# A helical minibinder on a GNAT acetyltransferase: what each mutation teaches

Our target is a GNAT-family N-acetyltransferase from Trebonia sp., possibly one domain of a longer protein. Enzymes of this family move an acetyl group from acetyl-CoA onto an acceptor molecule.

The target sequence: MRQRAEPSRPPDEIDAGAAVLRRWLVADLEASCDAVLASLEHLRPWMPWVADFSRASQAEYLAGCEREWQSAESFNYAMLVDGAIAGSAGLMARIGPGGLEIGYWVHPAYTRRGLATASSAALTGQAFALPGIDRVQIVHDELNVASGGVPRKLGFTATGRRPLDHKPLGGTGIGVVWEMTRPQWHETVCR

The binder is a 65-residue helical minibinder, and it starts like this: MTPAQRAKVEEFKRQFKEAFDRGLEPLEAVREIYNSLTDPADKKLFEKYLRKLFGSSSTLEAAMQ

Backbone model:
Amino acid sequence: MRQRAEPSRPPDEIDAGAAVLRRWLVADLEASCDAVLASLEHLRPWMPWVADFSRASQAEYLAGCEREWQSAESFNYAMLVDGAIAGSAGLMARIGPGGLEIGYWVHPAYTRRGLATASSAALTGQAFALPGIDRVQIVHDELNVASGGVPRKLGFTATGRRPLDHKPLGGTGIGVVWEMTRPQWHETVCR
Amino acid sequence: MTPAQRAKVEEFKRQFKEAFDRGLEPLEAVREIYNSLTDPADKKLFEKYLRKLFGSSSTLEAAMQ
Repeated sequence: MRQRAEPSRPPDEIDAGAAVLRRWLVADLEASCDAVLASLEHLRPWMPWVADFSRASQAEYLAGCEREWQSAESFNYAMLVDGAIAGSAGLMARIGPGGLEIGYWVHPAYTRRGLATASSAALTGQAFALPGIDRVQIVHDELNVASGGVPRKLGFTATGRRPLDHKPLGGTGIGVVWEMTRPQWHETVCR
Repeated sequence: MTPAQRAKVEEFKRQFKEAFDRGLEPLEAVREIYNSLTDPADKKLFEKYLRKLFGSSSTLEAAMQ
């Protein structure tokens, strides 16, 4: 009767204040394509996947989001502002046991409104509400200085550098690694 | 926030520290602290504080039942 091996997952929907995070659905295809197409020039320097973007690649991405949610490999959300797609944020299980990485992008019409910061703060708390998670990371290309503002504002520590899996057009391909550990997050909550 | 509300938030932070020191998981700490509050205004303030930490969600609401 009781299930003991099911992975814990964050909620399907999280109201982060500045944005509502709602897990990506296959039905989001048209609206998400519109949002990405409007964002191409803004994202192209930093997001290698933009170079091959198409309706077909977005359909594949959304189907992958569903599979990875079920396997607990990634938890990817649309950022919604008044029901409109303003970006994306997610938690990815790709930094080894006990760790989750946060990634995000914001539609250019919604930048400088604190969406990435609010989303990342909520996702950090959600990560530490999951059993067995002891650290969260945010990684950005060293030349993407604006992206580094998010982990800095949230109290993450810059812990090192590593090669990125894919070199962005606007960057060097060297990622700055920002980390928040569970004890550090507990201290942040209490201060 | 008013000075009184700020003082309540500082007390929430102290209660979280005590809960974490005892080894409670974050949502267990939320439930314990929430159940210790009797004033509806304090509960409402706590919910606003929690939104900064986790966002609002059905899982967080369930912890406060």

Every statement about binding here is read from computed structures; nothing has been measured in the lab.

Let's look at the site. Near the target's C-terminus, Trp185, His186, Val189 and Cys190 offer a largely nonpolar surface, with Arg182 close by. A second helix contributes Gly125, Gln126 and Ala129. At the far edge lie Pro11, Ile14 and Asp15.

The binder meets the C-terminal stretch with Phe16 and Phe20 from its first helix and Leu53 from its third. Pro26 and Phe54 reach Trp185, Glu25 pairs with Arg182, and a serine-rich loop runs along the Pro11 to Asp15 edge.

Each design is compared with the best one so far, which I'll call the parent sequence. A design that ranks higher becomes the new parent; otherwise the parent stays.

## P26Q

The first mutation swaps Pro26, at the start of the binder's second helix, for glutamine. It is predicted to be strongly damaging, so the parent sequence stays. In the parent, Pro26 rests against the target's Ala129 and Trp185; with Gln26, the model finds no placement it trusts. Proline is compact and nonpolar, and a longer, polar side chain probably suits this greasy spot less well.

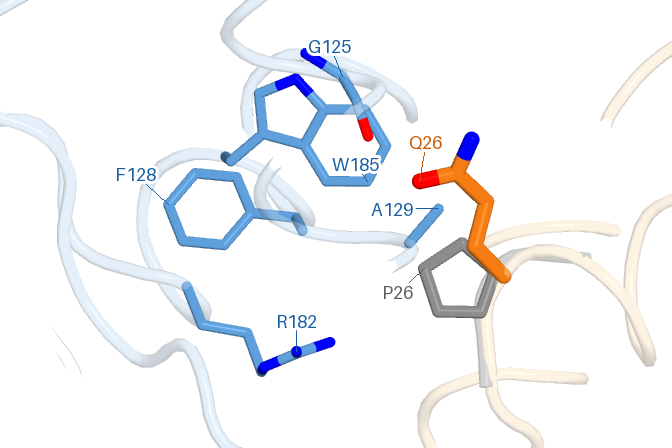
P26Q laid onto the parent's pose, with the old side chain in gray, the new one in orange, and target residues Gly125, Phe128, Ala129, Arg182 and Trp185 in blue. Dashes in these pictures mark polar contacts in a single prediction; the description keeps to bonds found in a majority of the models.

## F16Y

Next, Phe16 on the first helix becomes tyrosine. The design ranks far lower than its parent and is not carried forward. Phe16 packs against the target's Val189, and that contact can't be confirmed for Tyr16, because the predicted pose is unreliable. The two side chains differ only by a hydroxyl, so the likely problem is a polar group placed against a nonpolar neighbor.

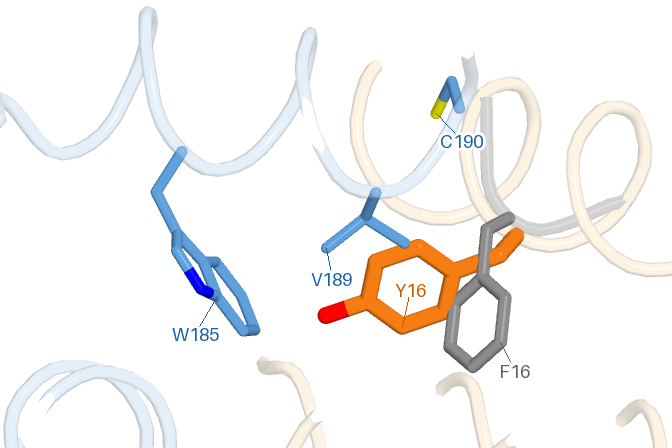
F16Y laid onto the parent's pose, near target residues Trp185, Val189 and Cys190.

## P26N + L53V

This design pairs asparagine at position 26 with valine at position 53 on the third helix. A large predicted loss follows, and the parent sequence holds. Pro26 covers the target's Ala129 and Trp185, while Leu53 covers Val189; the model is sure of neither contact in the variant. Asn26 is polar and Val53 is smaller than leucine, so either could weaken the packing. Made together, they can't be told apart.

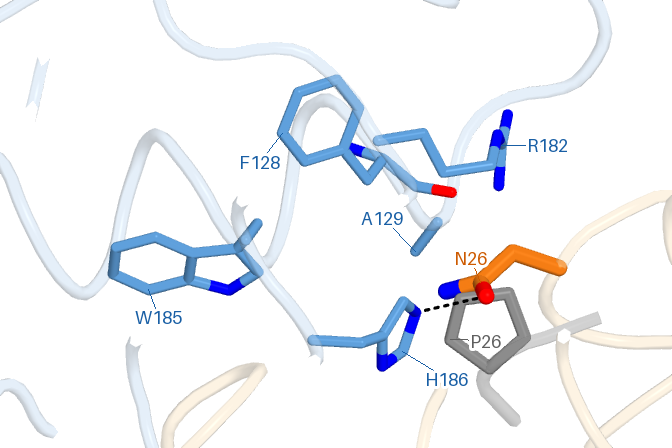
The P26N position, with target residues Phe128, Ala129, Arg182, Trp185 and His186.

## F20Y

Now Phe20, one helical turn beyond Phe16, becomes tyrosine. It is expected to be a much weaker binder, so we keep the parent. Phe20 sits among the target's His186, Val189 and Cys190, and no dependable pose emerges for Tyr20. As at position 16, the added hydroxyl is a plausible cost in a mostly nonpolar contact.

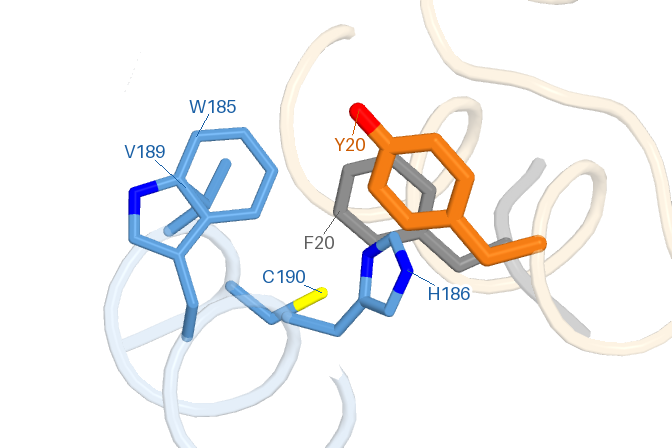
F20Y, with target residues Trp185, His186, Val189 and Cys190.

## P26R + F54L

Here arginine replaces Pro26 and leucine replaces Phe54. The pair is predicted to be severely damaging, and the parent sequence is unchanged. Phe54 packs on the target's Gly125 and Trp185, and its backbone hydrogen-bonds to Gln126; Pro26 shares the Trp185 surface. None of this can be placed reliably in the variant. Arg26 brings charge and Leu54 gives up an aromatic ring, but the design doesn't say which matters more.

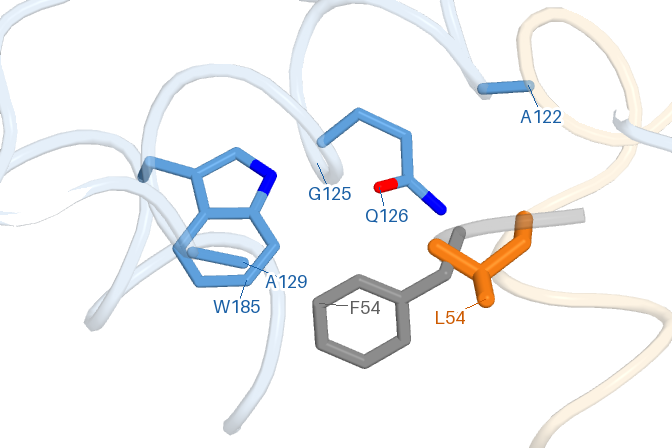
F54L laid onto the parent's pose, near target residues Ala122, Gly125, Gln126, Ala129 and Trp185.

## Y49R

Tyr49, on the third helix, becomes arginine. This brings a predicted gain, and Arg49 enters the parent sequence. Curiously, the listed contact doesn't change: both side chains hydrogen-bond to the backbone of the target's Val189. Arginine is longer, charged and well supplied with hydrogen-bonding groups, but the contacts alone don't explain why it ranks higher.

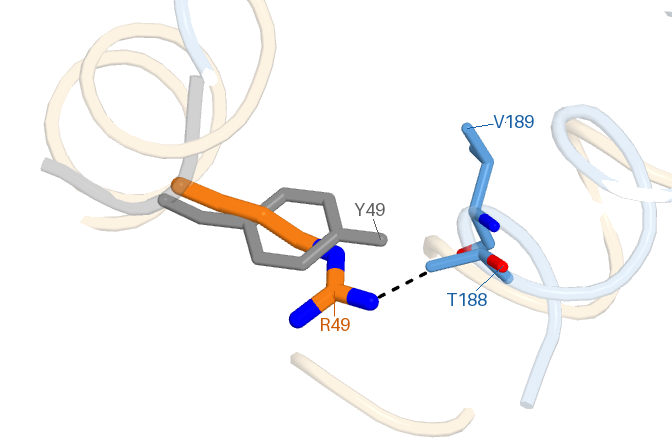
Y49R, with target residues Thr188 and Val189.

## G55N

We move to the loop after the third helix, where Gly55 becomes asparagine. The design ranks far below the parent and is dropped. Gly55 only grazes the target's Ile14, Asp15 and Ala122, and the model can't settle where Asn55 would go. Glycine has no side chain, so the likeliest trouble is added bulk where the two proteins run close together.

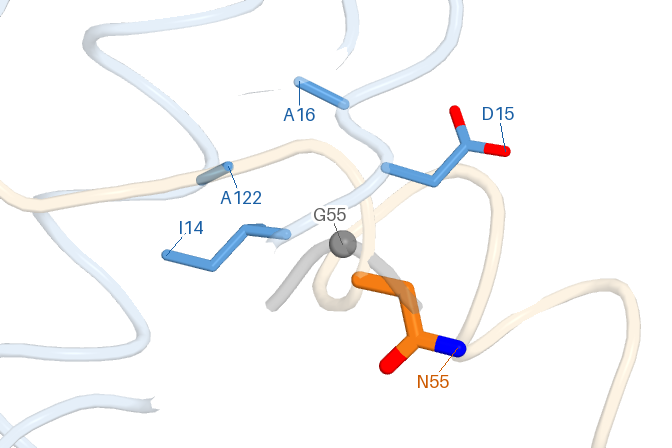
G55N laid onto the parent's pose, near target residues Ile14, Asp15, Ala16 and Ala122.

## F20M

Back to position 20, this time with methionine. The predicted loss is again large, and Phe20 stays in the parent sequence. Methionine is nonpolar, yet the packing on the target's His186, Val189 and Cys190 is no longer predicted with confidence. Taken with F20Y, this suggests that the spot favors a side chain both aromatic and free of a polar group.

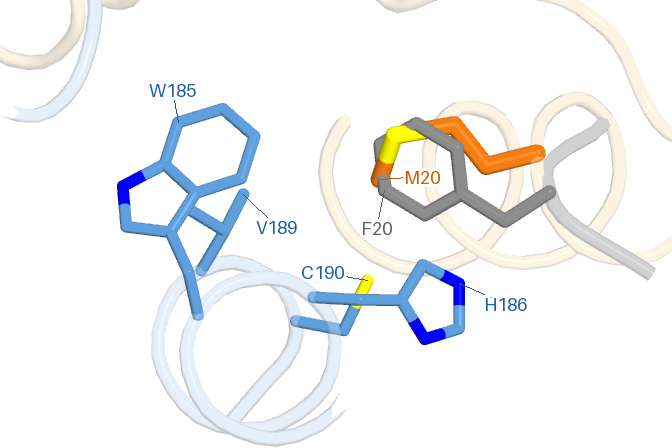
F20M, with target residues Trp185, His186, Val189 and Cys190.

## E25D

Glu25, in the loop before the second helix, becomes aspartate. It is expected to be a far weaker binder, so the parent stands. Glu25 forms a salt bridge with the target's Arg182. Aspartate keeps the negative charge but is one carbon shorter, and no trustworthy pose shows the bridge surviving. Reach, rather than charge alone, may be what counts.

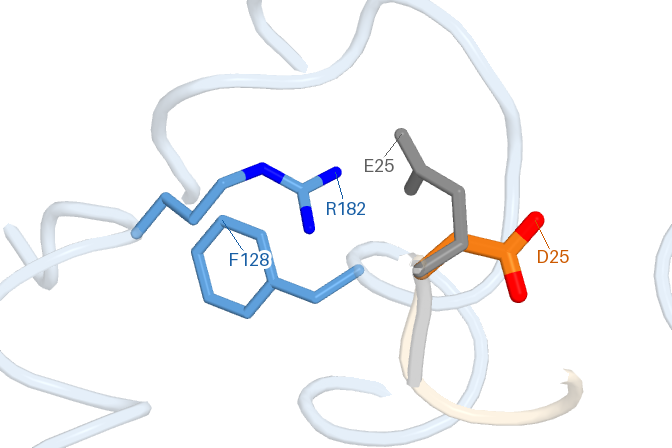
E25D, with target residues Phe128 and Arg182.

## T59N

At the start of the fourth helix, Thr59 becomes asparagine. The design ranks higher than its parent and replaces it. Thr59 makes only slight contact with the target's Pro11, whereas Asn59 packs on Pro11 and hydrogen-bonds to Gln126. Nearby, the binder's Ser57 gains packing on Ile14 and its own hydrogen bond to Gln126. Lys13 loses a hydrogen bond to the backbone of Arg191. The new polar contacts at this edge plausibly outweigh that loss.

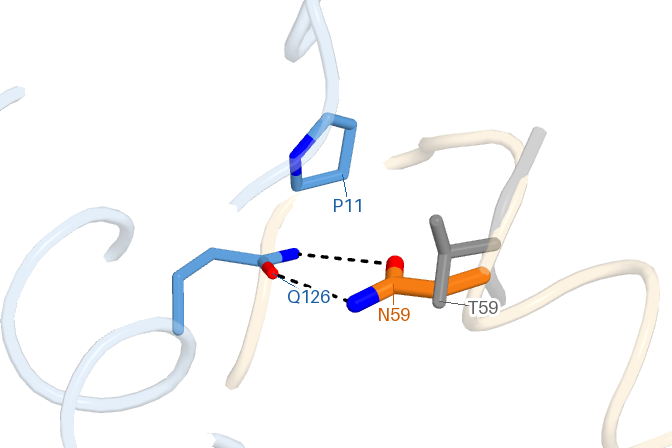
T59N, with target residues Pro11 and Gln126.

## L53P

Leu53 becomes proline. This is predicted to be highly damaging, and the parent sequence keeps its leucine. Leu53 packs on the target's Val189 from the middle of the third helix, and the variant has no reliable pose. Proline tends to disrupt helices, so the binder's own fold may suffer along with the contact.

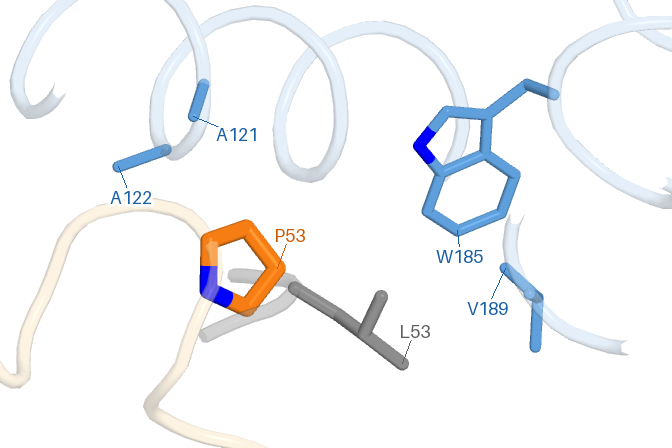
L53P laid onto the parent's pose, near target residues Ala121, Ala122, Trp185 and Val189.

## K17M

Lys17, on the first helix, becomes methionine. The design falls far behind in the ranking, and we return to the parent. That is a surprise, since Lys17 does little more than brush the target's Cys190. Methionine removes a positive charge, but with so slight a contact before and no dependable pose after, the interface doesn't explain the size of the loss.

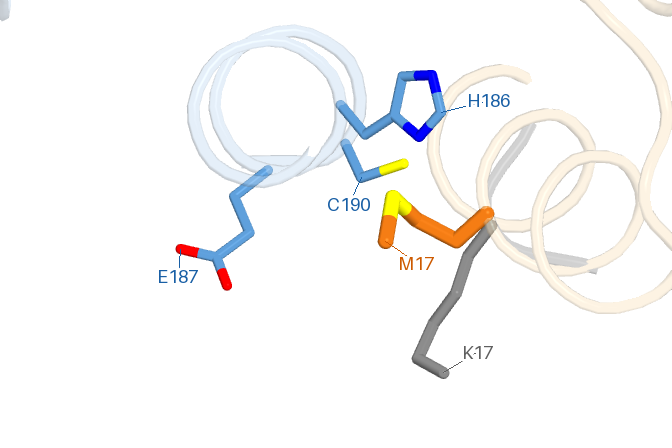
K17M laid onto the parent's pose, near target residues His186, Glu187 and Cys190.

## P26Y

Position 26 returns, now with tyrosine. Another large predicted loss leaves Pro26 in place. This time the pose is clear: Tyr26 packs on the target's Trp185 and also reaches Val189. Around it, though, Leu53 loses its packing on Val189, and Phe54 trades its contacts with Gly125 and the Gln126 hydrogen bond for packing on Val189. The larger side chain probably displaces its neighbors.

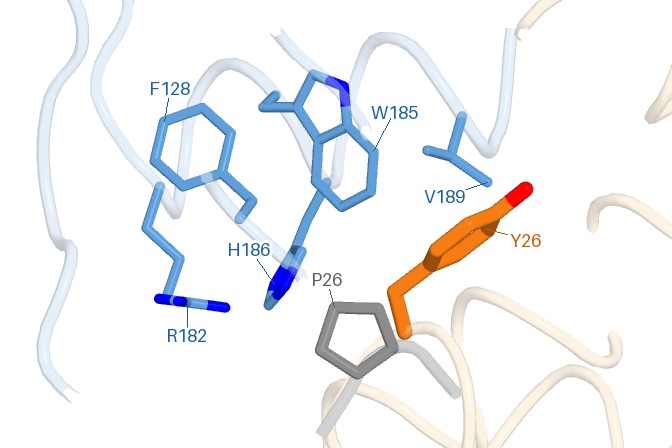
P26Y, with target residues Phe128, Arg182, Trp185, His186 and Val189.

## K13R + P26D

This design combines arginine at position 13 with aspartate at position 26. It is predicted to be far weaker than the parent sequence, which carries on. Lys13 packs on the target's Cys190 and Arg191, and Pro26 on Trp185; neither contact is placed with confidence afterwards. A charged Asp26 is a poor match for a nonpolar contact, in line with the other changes there. What K13R does by itself remains unknown.

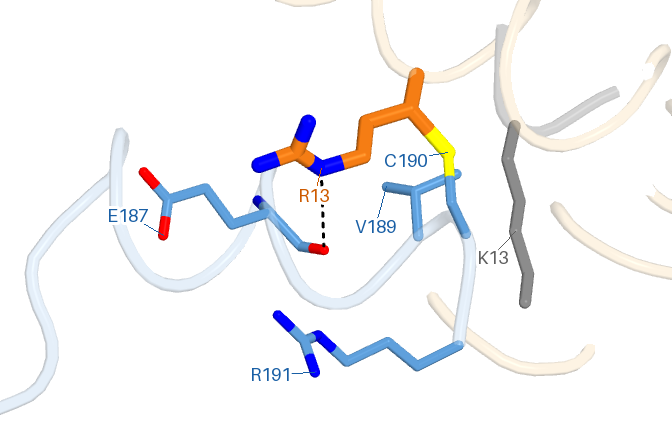
The K13R position, with target residues Glu187, Val189, Cys190 and Arg191.

## K13G + K52N

Two lysines change at once: Lys13 to glycine and Lys52, on the third helix, to asparagine. The pair is predicted to be advantageous and becomes the parent. On paper both positions lose contact: Gly13 merely skims Val189 and Cys190, and Asn52 gives up a faint touch on Ala121. Meanwhile, the binder's Arg49 gains a hydrogen bond to the backbone of Thr188. That may contribute, but the contacts don't settle the matter, nor do they divide credit between the two mutations.

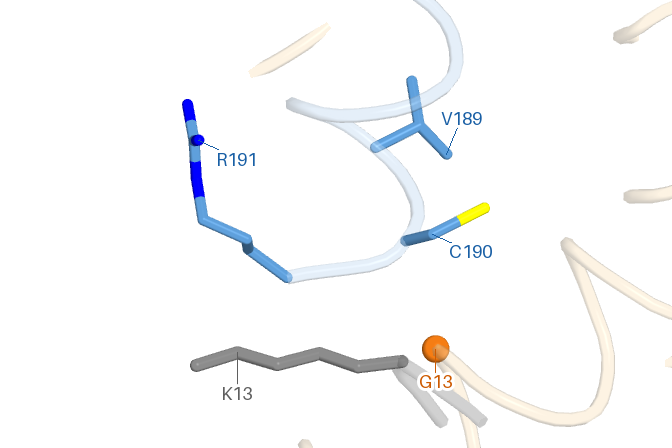
The K13G position, with target residues Val189, Cys190 and Arg191.

## R49L

Arg49 becomes leucine. The design ranks far lower, so the arginine stays. In the parent sequence, Arg49 hydrogen-bonds to the backbone of the target's Thr188, Val189 and Arg191. Leucine's side chain can't form hydrogen bonds, which likely explains much of the loss, although the variant has no reliable pose to inspect.

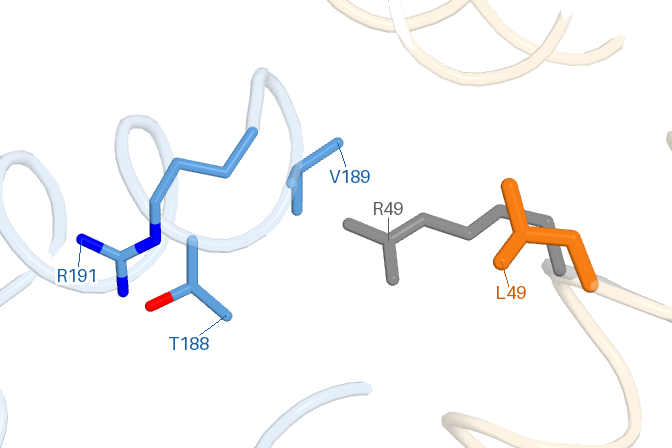
R49L laid onto the parent's pose, near target residues Thr188, Val189 and Arg191.

## S57P + N59T

Proline replaces Ser57 in the loop, and threonine returns at position 59. Together they are expected to make a much weaker binder, and the parent is retained. Pro57 loses the packing on the target's Pro11 and Ile14 and the hydrogen bond to Gln126. Thr59 keeps a hydrogen bond to Gln126 but not the packing on Pro11. New contacts appear, including a salt bridge from the binder's Arg51 to Asp15, yet they don't appear to compensate. The blame can't be split.

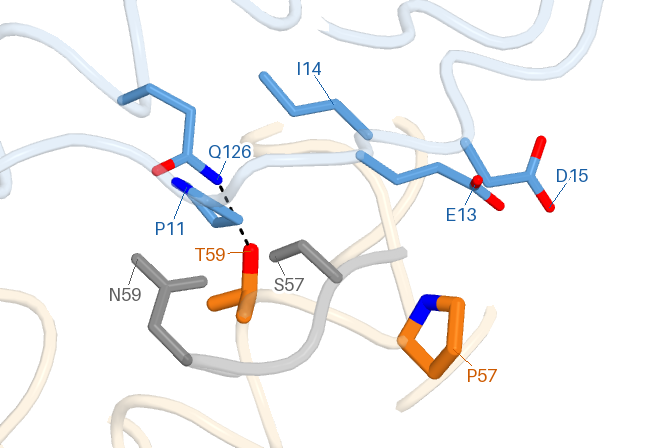
S57P + N59T, with target residues Pro11, Glu13, Ile14, Asp15 and Gln126.

## N59I

Finally, Asn59 becomes isoleucine. It is predicted to be severely damaging, and the parent sequence remains. Ile59 barely meets the target's Gln126 and Ala129, losing both the hydrogen bond and the packing on Pro11. Ser57 also lets go of Pro11 and Ile14, and the backbone pairing with Asp15 shifts from Ser56 to Gly55. A nonpolar side chain that can't hydrogen-bond seems a poor partner for Gln126.

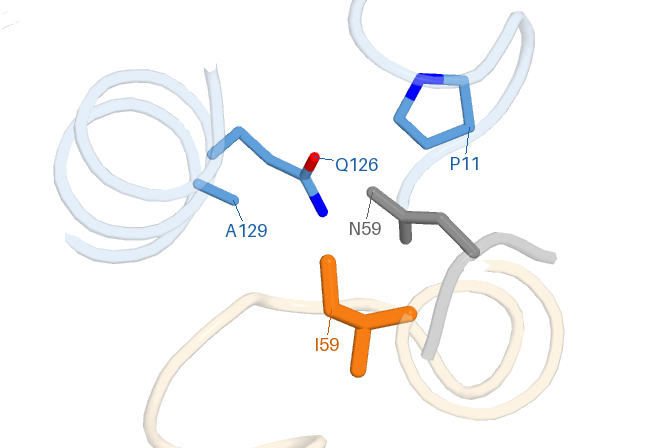
N59I, with target residues Pro11, Gln126 and Ala129.

## The best design

The best design carries K13G + Y49R + K52N + T59N, and it is predicted to be a far stronger binder than the starting sequence.

The final sequence: MTPAQRAKVEEFGRQFKEAFDRGLEPLEAVREIYNSLTDPADKKLFEKRLRNLFGSSSNLEAAMQ

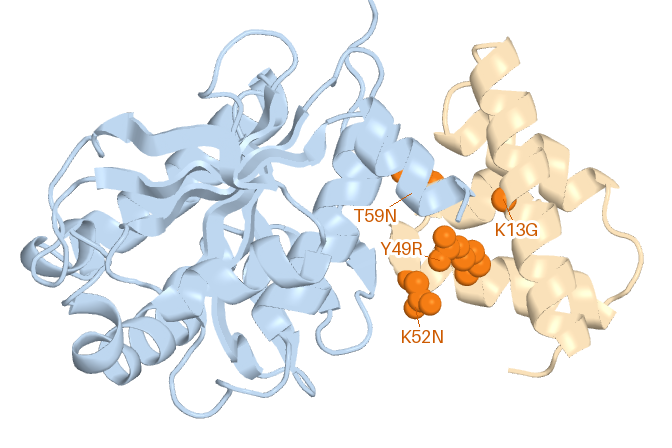
The whole final complex, with the target in pale blue, the binder in pale orange, and the side chains that differ from the start shown as orange spheres.

## What this target wants from a binder

The predictions favor a nonpolar core against the target's C-terminal helix. Phe16 and Phe20 belong there: a hydroxyl is costly at both positions, and methionine also fails at position 20. Leu53 fits against Val189, and proline is to be avoided there. Valine at 53 and leucine at 54 appear only in losing pairs, so the case for Leu53 over valine, and for Phe54, is suggestive rather than proven.

Position 26 favors compact, nonpolar proline beside Trp185. Glutamine and tyrosine each fail alone, while asparagine, arginine and aspartate fail in company.

Around that core, the predictions favor exact polar partners. Position 25 wants glutamate's reach to Arg182. Position 49 wants a long side chain that can hydrogen-bond to the backbone of Thr188, Val189 and Arg191; arginine ranks above tyrosine, and leucine loses heavily.

At the Pro11 to Gln126 edge, asparagine at 59 is favored over threonine and isoleucine. Ser57 appears useful beside it, though its proline variant was never tested alone. Gly55 is best left without a side chain.

The lysines call for more caution. Lys17 is best kept, for reasons the contacts don't reveal. Changing Lys13 and Lys52 together helps, but their separate effects remain open. So the advice is to protect the nonpolar core, match the polar groups around it, and not assume that more contact always means a better predicted binder.